# Mutating an antibody Fv against a Rok winged helix protein

The target was the repressor Rok winged helix domain-containing protein from Bacillaceae.

Target sequence: MRYTKKESNELIAAAFHLLRARKVATPKQIADDLEAQTGKRVSSPSAFMVKVIERYPSVVKPRRGVYMVREG

Starting Fv, with heavy chain (HC) and light chain (LC) each numbered sequentially: VH: QVQLVQSGPEVKKPGASVKVSCKASGYGASRENISWVRQAPGQGLEWLGWIIPVAGYKNYAQKFQGRVTMTTDTSTSTASMELRSLRSDDTAVYYCARVRVVKIPSEPKKHGRLLDPWGQGTLVTVSS VL: DIQMTQSPVSLSASVGDRVTITCRASQSISKYVNWYQQKPGRAPKLLIYYASYLHTGGPSRFSGRGSETEFSLTISSLQPEDFATYYCQQSKFLPSTFGQGTKLEIK

Every structure and every effect on binding described here was a computational prediction, and none was measured.

## LC K92Y

LC K92, in CDR-L3, only grazed target G39. With tyrosine there, predicted binding trailed that of the starting design. The mutant could not be placed reliably on the target, and the faint original contact did not explain the loss.

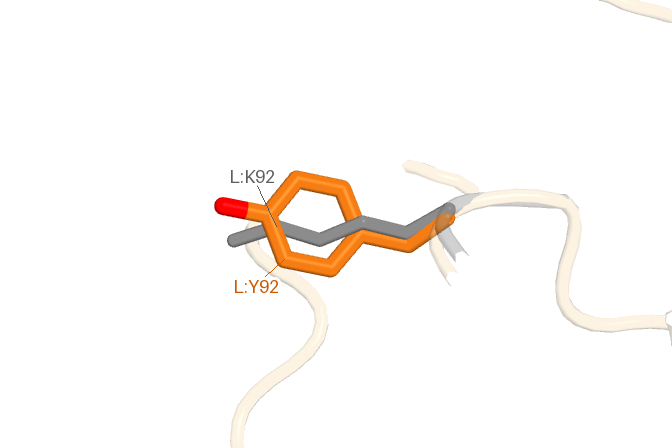
LC K92Y overlaid on the earlier pose, with the old side chain gray, the new one orange and no target residue (blue in other close-ups) near enough to draw. Here and below, any dashes link polar atoms that lie close in one sampled model; only those that persist from model to model count as bonds in the text.

## HC W50G

HC W50, in CDR-H2, rested against target T38. The glycine mutant's modelled grip was looser than before. No dependable pose emerged, probably because removing the whole indole ring left T38 without its packing partner.

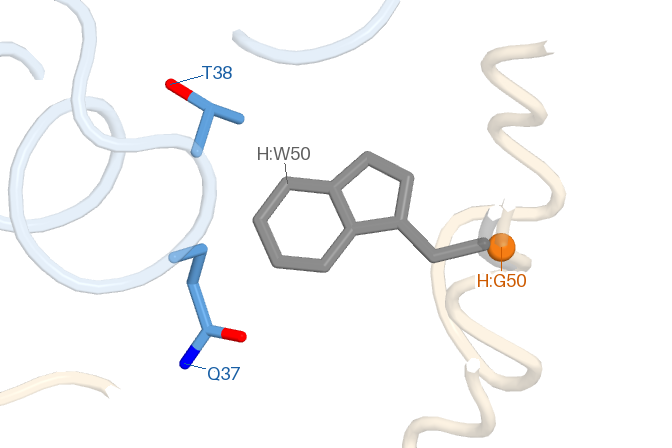
HC W50G overlaid on the earlier pose, with target Q37 and T38.

## HC V101L

HC V101, in CDR-H3, sat against target A36 and Q37 near the end of a helix. Leucine was predicted to disfavor complex formation. Its contacts remained uncertain, but the longer side chain may have crowded a spot that suited compact valine.

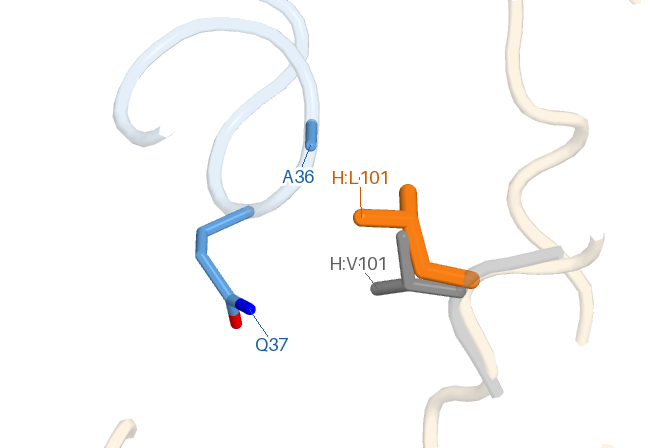
HC V101L overlaid on the earlier pose, with target A36 and Q37.

## HC Y57E

HC Y57, in CDR-H2, lay across target E10, A14 and T38. Glutamate was expected to weaken the complex. The mutant had no well-defined pose. Losing the ring's packing surface was a plausible cause, as was putting a negative charge near E10.

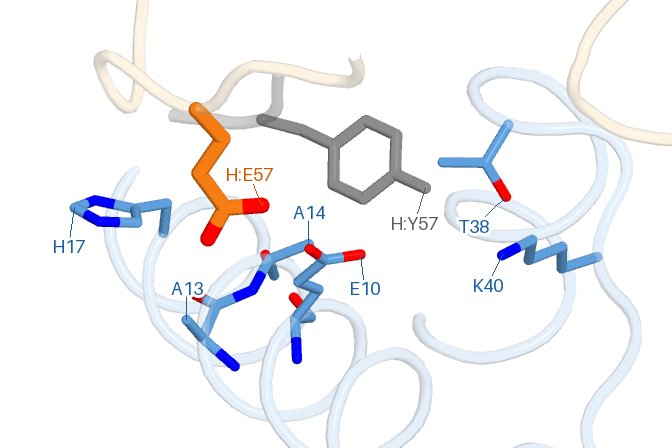
HC Y57E overlaid on the earlier pose, with target E10, A13, A14, H17, T38 and K40.

## HC Y57H

Histidine put a smaller, polar ring where HC Y57 met target E10, A14 and T38. Compared with the best design so far, still the starting Fv, the mutant ranked lower for predicted binding. Its placement was unclear, though the result suggested that a ring alone could not replace tyrosine.

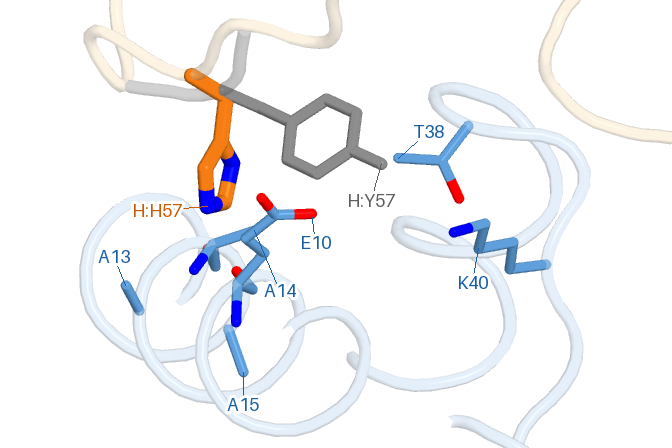
HC Y57H overlaid on the earlier pose, with target E10, A13, A14, A15, T38 and K40.

## HC Y57F

Phenylalanine kept the ring that touched target E10, A14 and T38 and removed only the hydroxyl. Computed binding fell behind that of the best design so far. No trustworthy pose was found. The whole tyrosine side chain seemed to matter, although its contacts included no hydrogen bond to explain why.

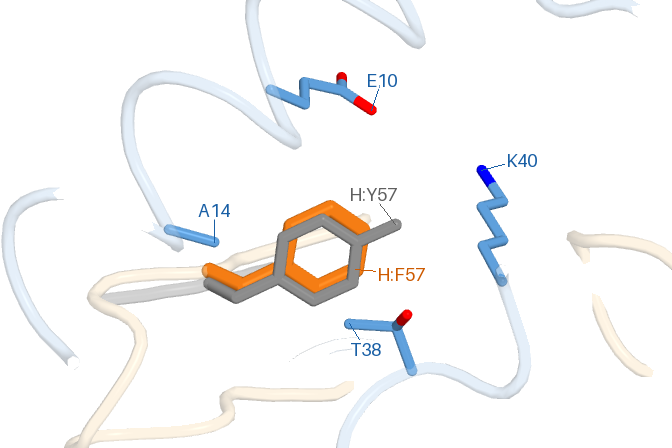
HC Y57F with target E10, A14, T38 and K40.

## HC H111R

HC H111, in CDR-H3, leaned on target A36. With arginine, the predicted hold on the target loosened. The binding geometry was unresolved, but a long, charged side chain may have been a poor match for that small nonpolar contact.

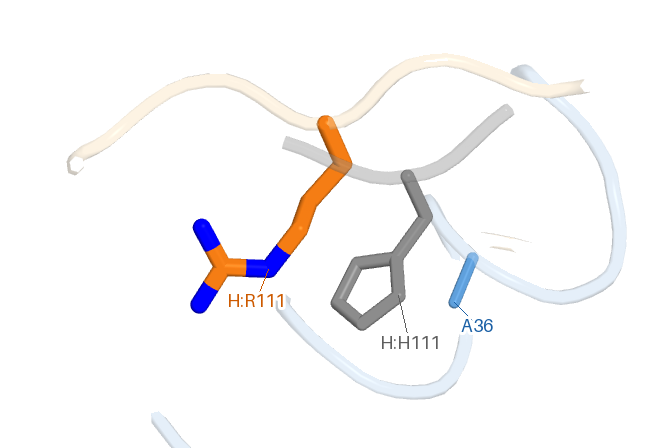
HC H111R with target A36.

## HC W50S

Serine put a small polar group where HC W50 had covered target T38. The calculation indicated that this likely disfavored complex formation. As with glycine, no reliable pose resulted, again suggesting a need for tryptophan's broad surface.

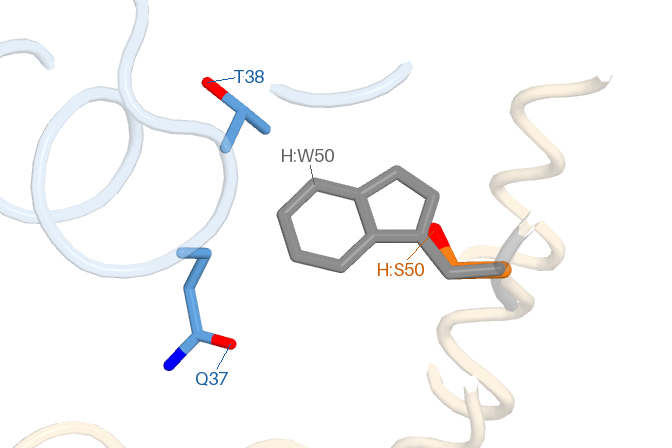
HC W50S overlaid on the earlier pose, with target Q37 and T38.

## HC V54L

HC V54, in CDR-H2, lightly brushed target H17, L18, A21 and Q37. Lengthening it to leucine was expected to give a weaker complex. The mutant could not be positioned with confidence, so the cause stayed unclear. Light contact did not necessarily mean there was room to fill.

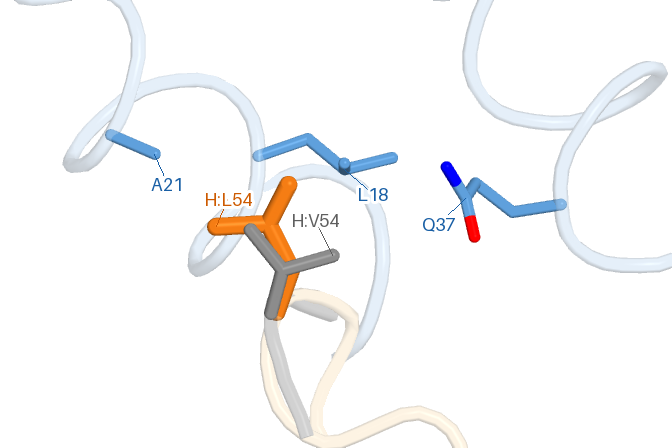
HC V54L with target L18, A21 and Q37.

## LC L94W

LC L94, in CDR-L3, made glancing contact with target T38 and K40. Against the best design so far, the tryptophan mutant placed lower for predicted binding. It lacked a convincing pose, perhaps because the fused rings were too bulky there.

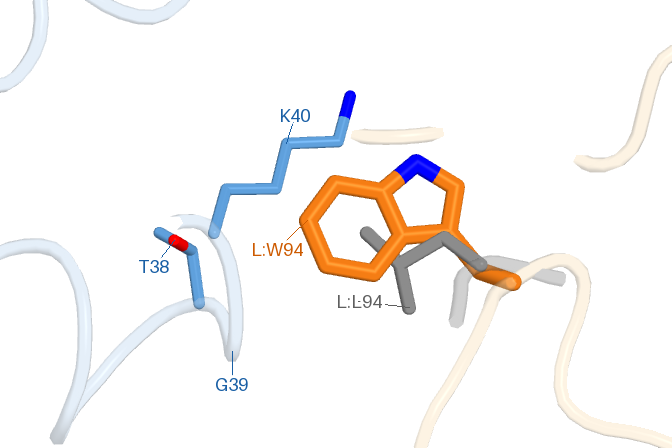
LC L94W with target T38, G39 and K40.

## LC P95H

LC P95, in CDR-L3, had no steady contact with the target. Predicted binding by the histidine mutant far surpassed that of the best design so far, and the mutation was carried forward.

The backbone of LC H95 hydrogen-bonded to target E10, and the pose shifted. HC V54 now packed against target Q37, HC A55 reached target H17, and HC Y57 gained target A13 while leaving E10 and T38. HC V101 came off target A36.

Proline has no backbone NH and restricts a loop's shape, so replacing it plausibly supplied a donor for the E10 carboxylate and let CDR-L3 adjust. No other residue was tried here, so the gain may have owed more to removing proline than to adding histidine.

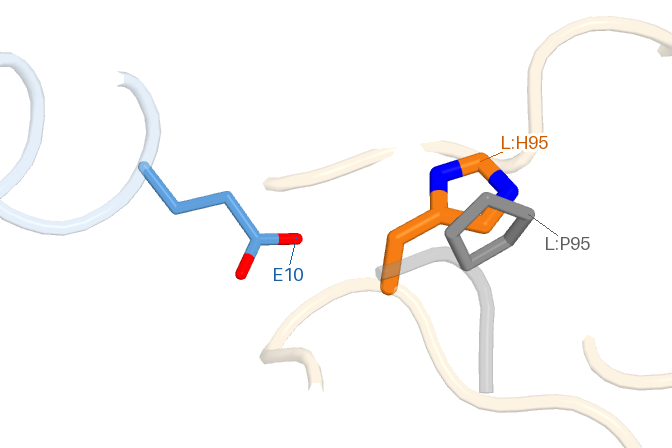
LC P95H with target E10, the old binder overlaid on the new pose.

## HC N33F

In the design carrying LC P95H, HC N33 of CDR-H1 hydrogen-bonded to target Q37. The phenylalanine mutant's modelled grip was far looser. No credible pose remained, likely because a bulky nonpolar ring could not pair with the glutamine as asparagine's amide had.

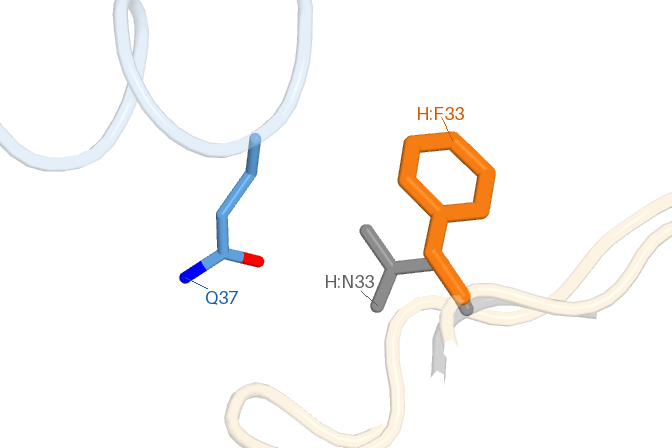
HC N33F with target Q37.

## HC R113H

In the shifted pose, HC R113 of CDR-H3 lay against target T38 and hydrogen-bonded to its backbone. Histidine was predicted to strongly disfavor complex formation. The new contacts could not be established. Arginine suits the exposed carbonyls at a helix end, and histidine was probably too short to reach.

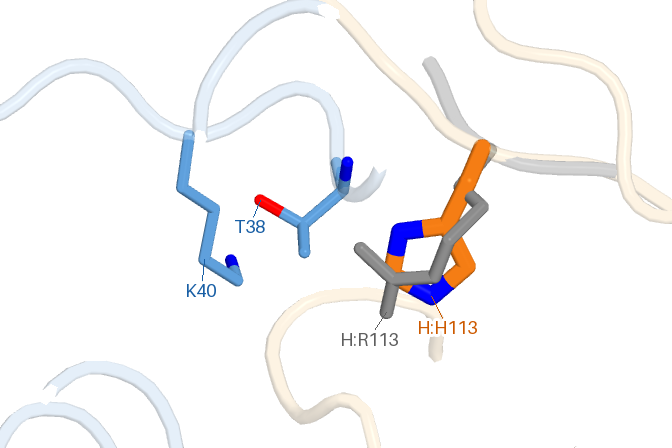
HC R113H with target T38 and K40.

## LC L94F

With LC H95 beside it, LC L94 packed against target E10, T38 and K40, and its backbone hydrogen-bonded to E10. Phenylalanine was expected to strengthen the complex, and it joined LC P95H in the best design so far.

LC F94 kept the same partners and the hydrogen bond, so its flat ring may simply have filled the space better. Tryptophan had fared worse here, but it was both larger and tested before the pose shifted, and either difference could have been responsible.

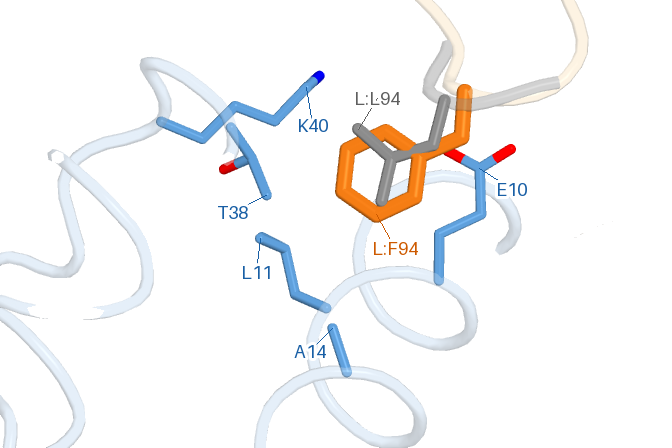
LC L94F with target E10, L11, A14, T38 and K40.

## HC Y57M

HC Y57 now rested on target A13, A14 and H17. Set against the best design so far, the methionine mutant ranked far lower for predicted binding.

HC M57 contacted target E10, A14 and T38 instead. Packing was lost between HC W50 and target T38, HC A55 and target H17, and LC K92 and target E7, while HC R113 approached the like charge of target K40. A new hydrogen bond from HC N59 to target E10 and packing of LC F93 against target T4 did not compensate. Tyrosine seemed to help hold the surrounding interface in register.

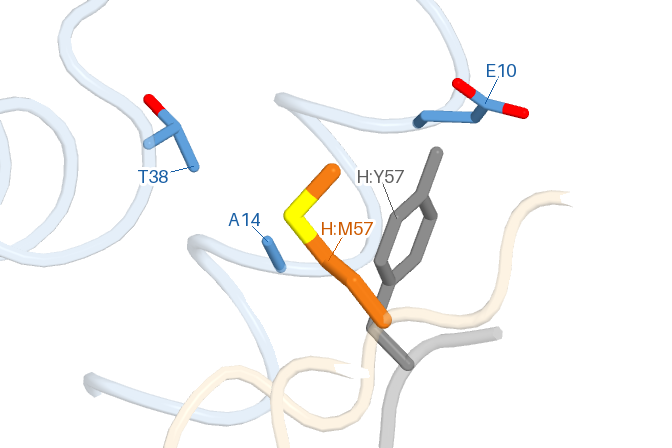
HC Y57M with target E10, A14 and T38, the old binder overlaid on the new pose.

## LC K92A

By now, LC K92 lay against target E7, and its backbone hydrogen-bonded to target K40. Computed binding by the alanine mutant trailed that of the best design so far. The backbone bond survived and HC H111 gained a hydrogen bond to target E35, but the E7 contact disappeared. Lysine's length and positive charge probably suited that glutamate.

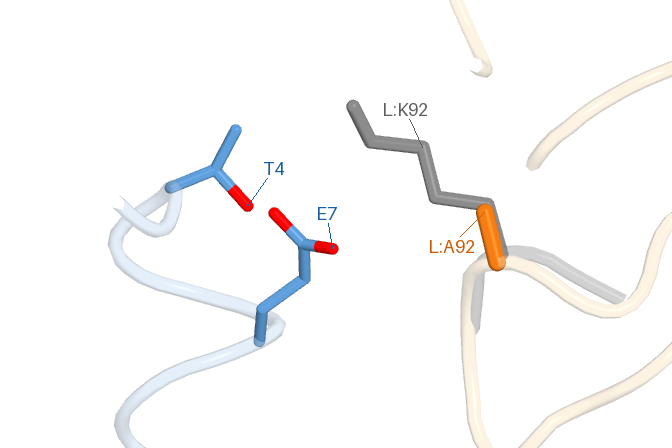
LC K92A with target T4 and E7.

## HC K109G

HC K109, in CDR-H3, sat near target R41, another positive residue. With glycine, the predicted grip was about as tight as before, and lysine was retained. HC G109 just skimmed target E35. The repulsion may have been minor, or its removal may have been offset by extra loop flexibility.

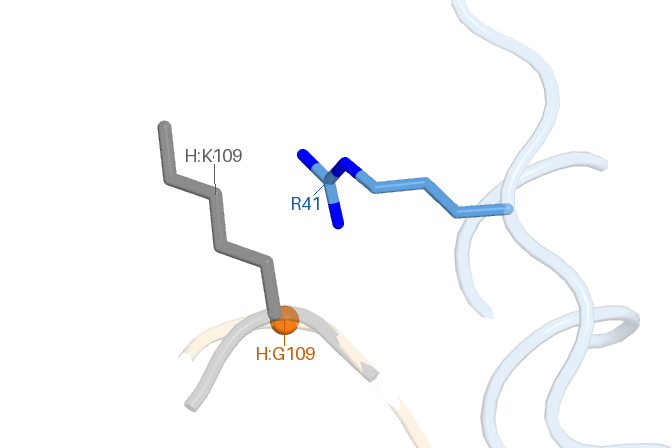
HC K109G with target R41.

## HC W50R

HC W50 still covered target T38 when it was changed to arginine. This was predicted to disfavor complex formation heavily. HC R50 lost that packing and made only marginal contact with target Q37. Together with glycine and serine, this suggested that the site needed a broad aromatic face, which length alone could not supply.

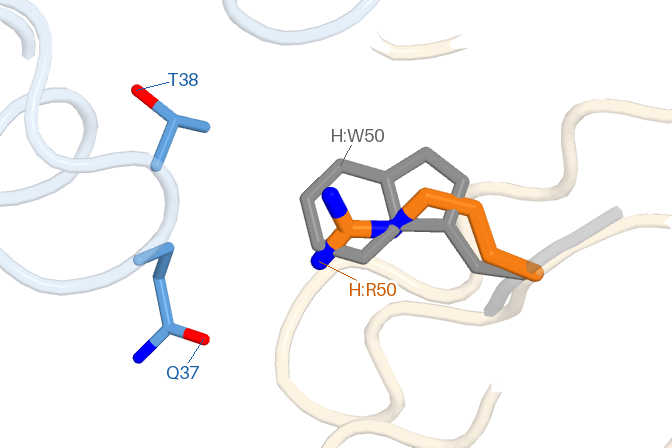
HC W50R with target Q37 and T38.

## The final design: LC L94F and LC P95H

The best design overall carried LC L94F and LC P95H with an unchanged HC. Its predicted binding was far better than that of the starting Fv, and its interface was modelled with confidence.

Final sequence: VH: QVQLVQSGPEVKKPGASVKVSCKASGYGASRENISWVRQAPGQGLEWLGWIIPVAGYKNYAQKFQGRVTMTTDTSTSTASMELRSLRSDDTAVYYCARVRVVKIPSEPKKHGRLLDPWGQGTLVTVSS VL: DIQMTQSPVSLSASVGDRVTITCRASQSISKYVNWYQQKPGRAPKLLIYYASYLHTGGPSRFSGRGSETEFSLTISSLQPEDFATYYCQQSKFFHSTFGQGTKLEIK

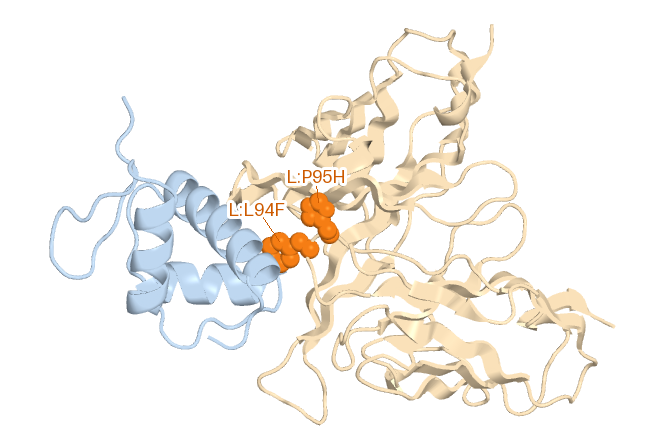
The whole final complex, with the target pale blue, the binder pale orange and the side chains from LC L94F and LC P95H as orange spheres.

## What this target wanted from a binder

The predictions favored a CDR-L3 that offered backbone hydrogen bonds to target E10 from LC positions 94 and 95, with histidine over proline at 95 and phenylalanine at 94 against target E10, T38 and K40. They also favored the long, positive LC K92 beside target E7. In the final model, LC F93 packed against target K6 and E7, and framework residue LC D1 formed a salt bridge with target K6, though neither binder position was varied.

Around target E35 to G39, the predictions favored the original HC residues: a small amide at N33 for hydrogen bonding to target Q37, a broad aromatic at W50 against target T38, and a long donor at R113 for that threonine's backbone. On the target's A13 to L18 helical surface, tyrosine at HC 57 outranked every replacement tried.

The predictions argued against replacing those residues, even as conservatively as HC Y57F. They also disfavored extra bulk at HC V54, V101 and H111, tyrosine at LC 92 and tryptophan at LC 94, although these were tested only on the starting design. Removing the like charge at HC K109 brought no clear predicted benefit.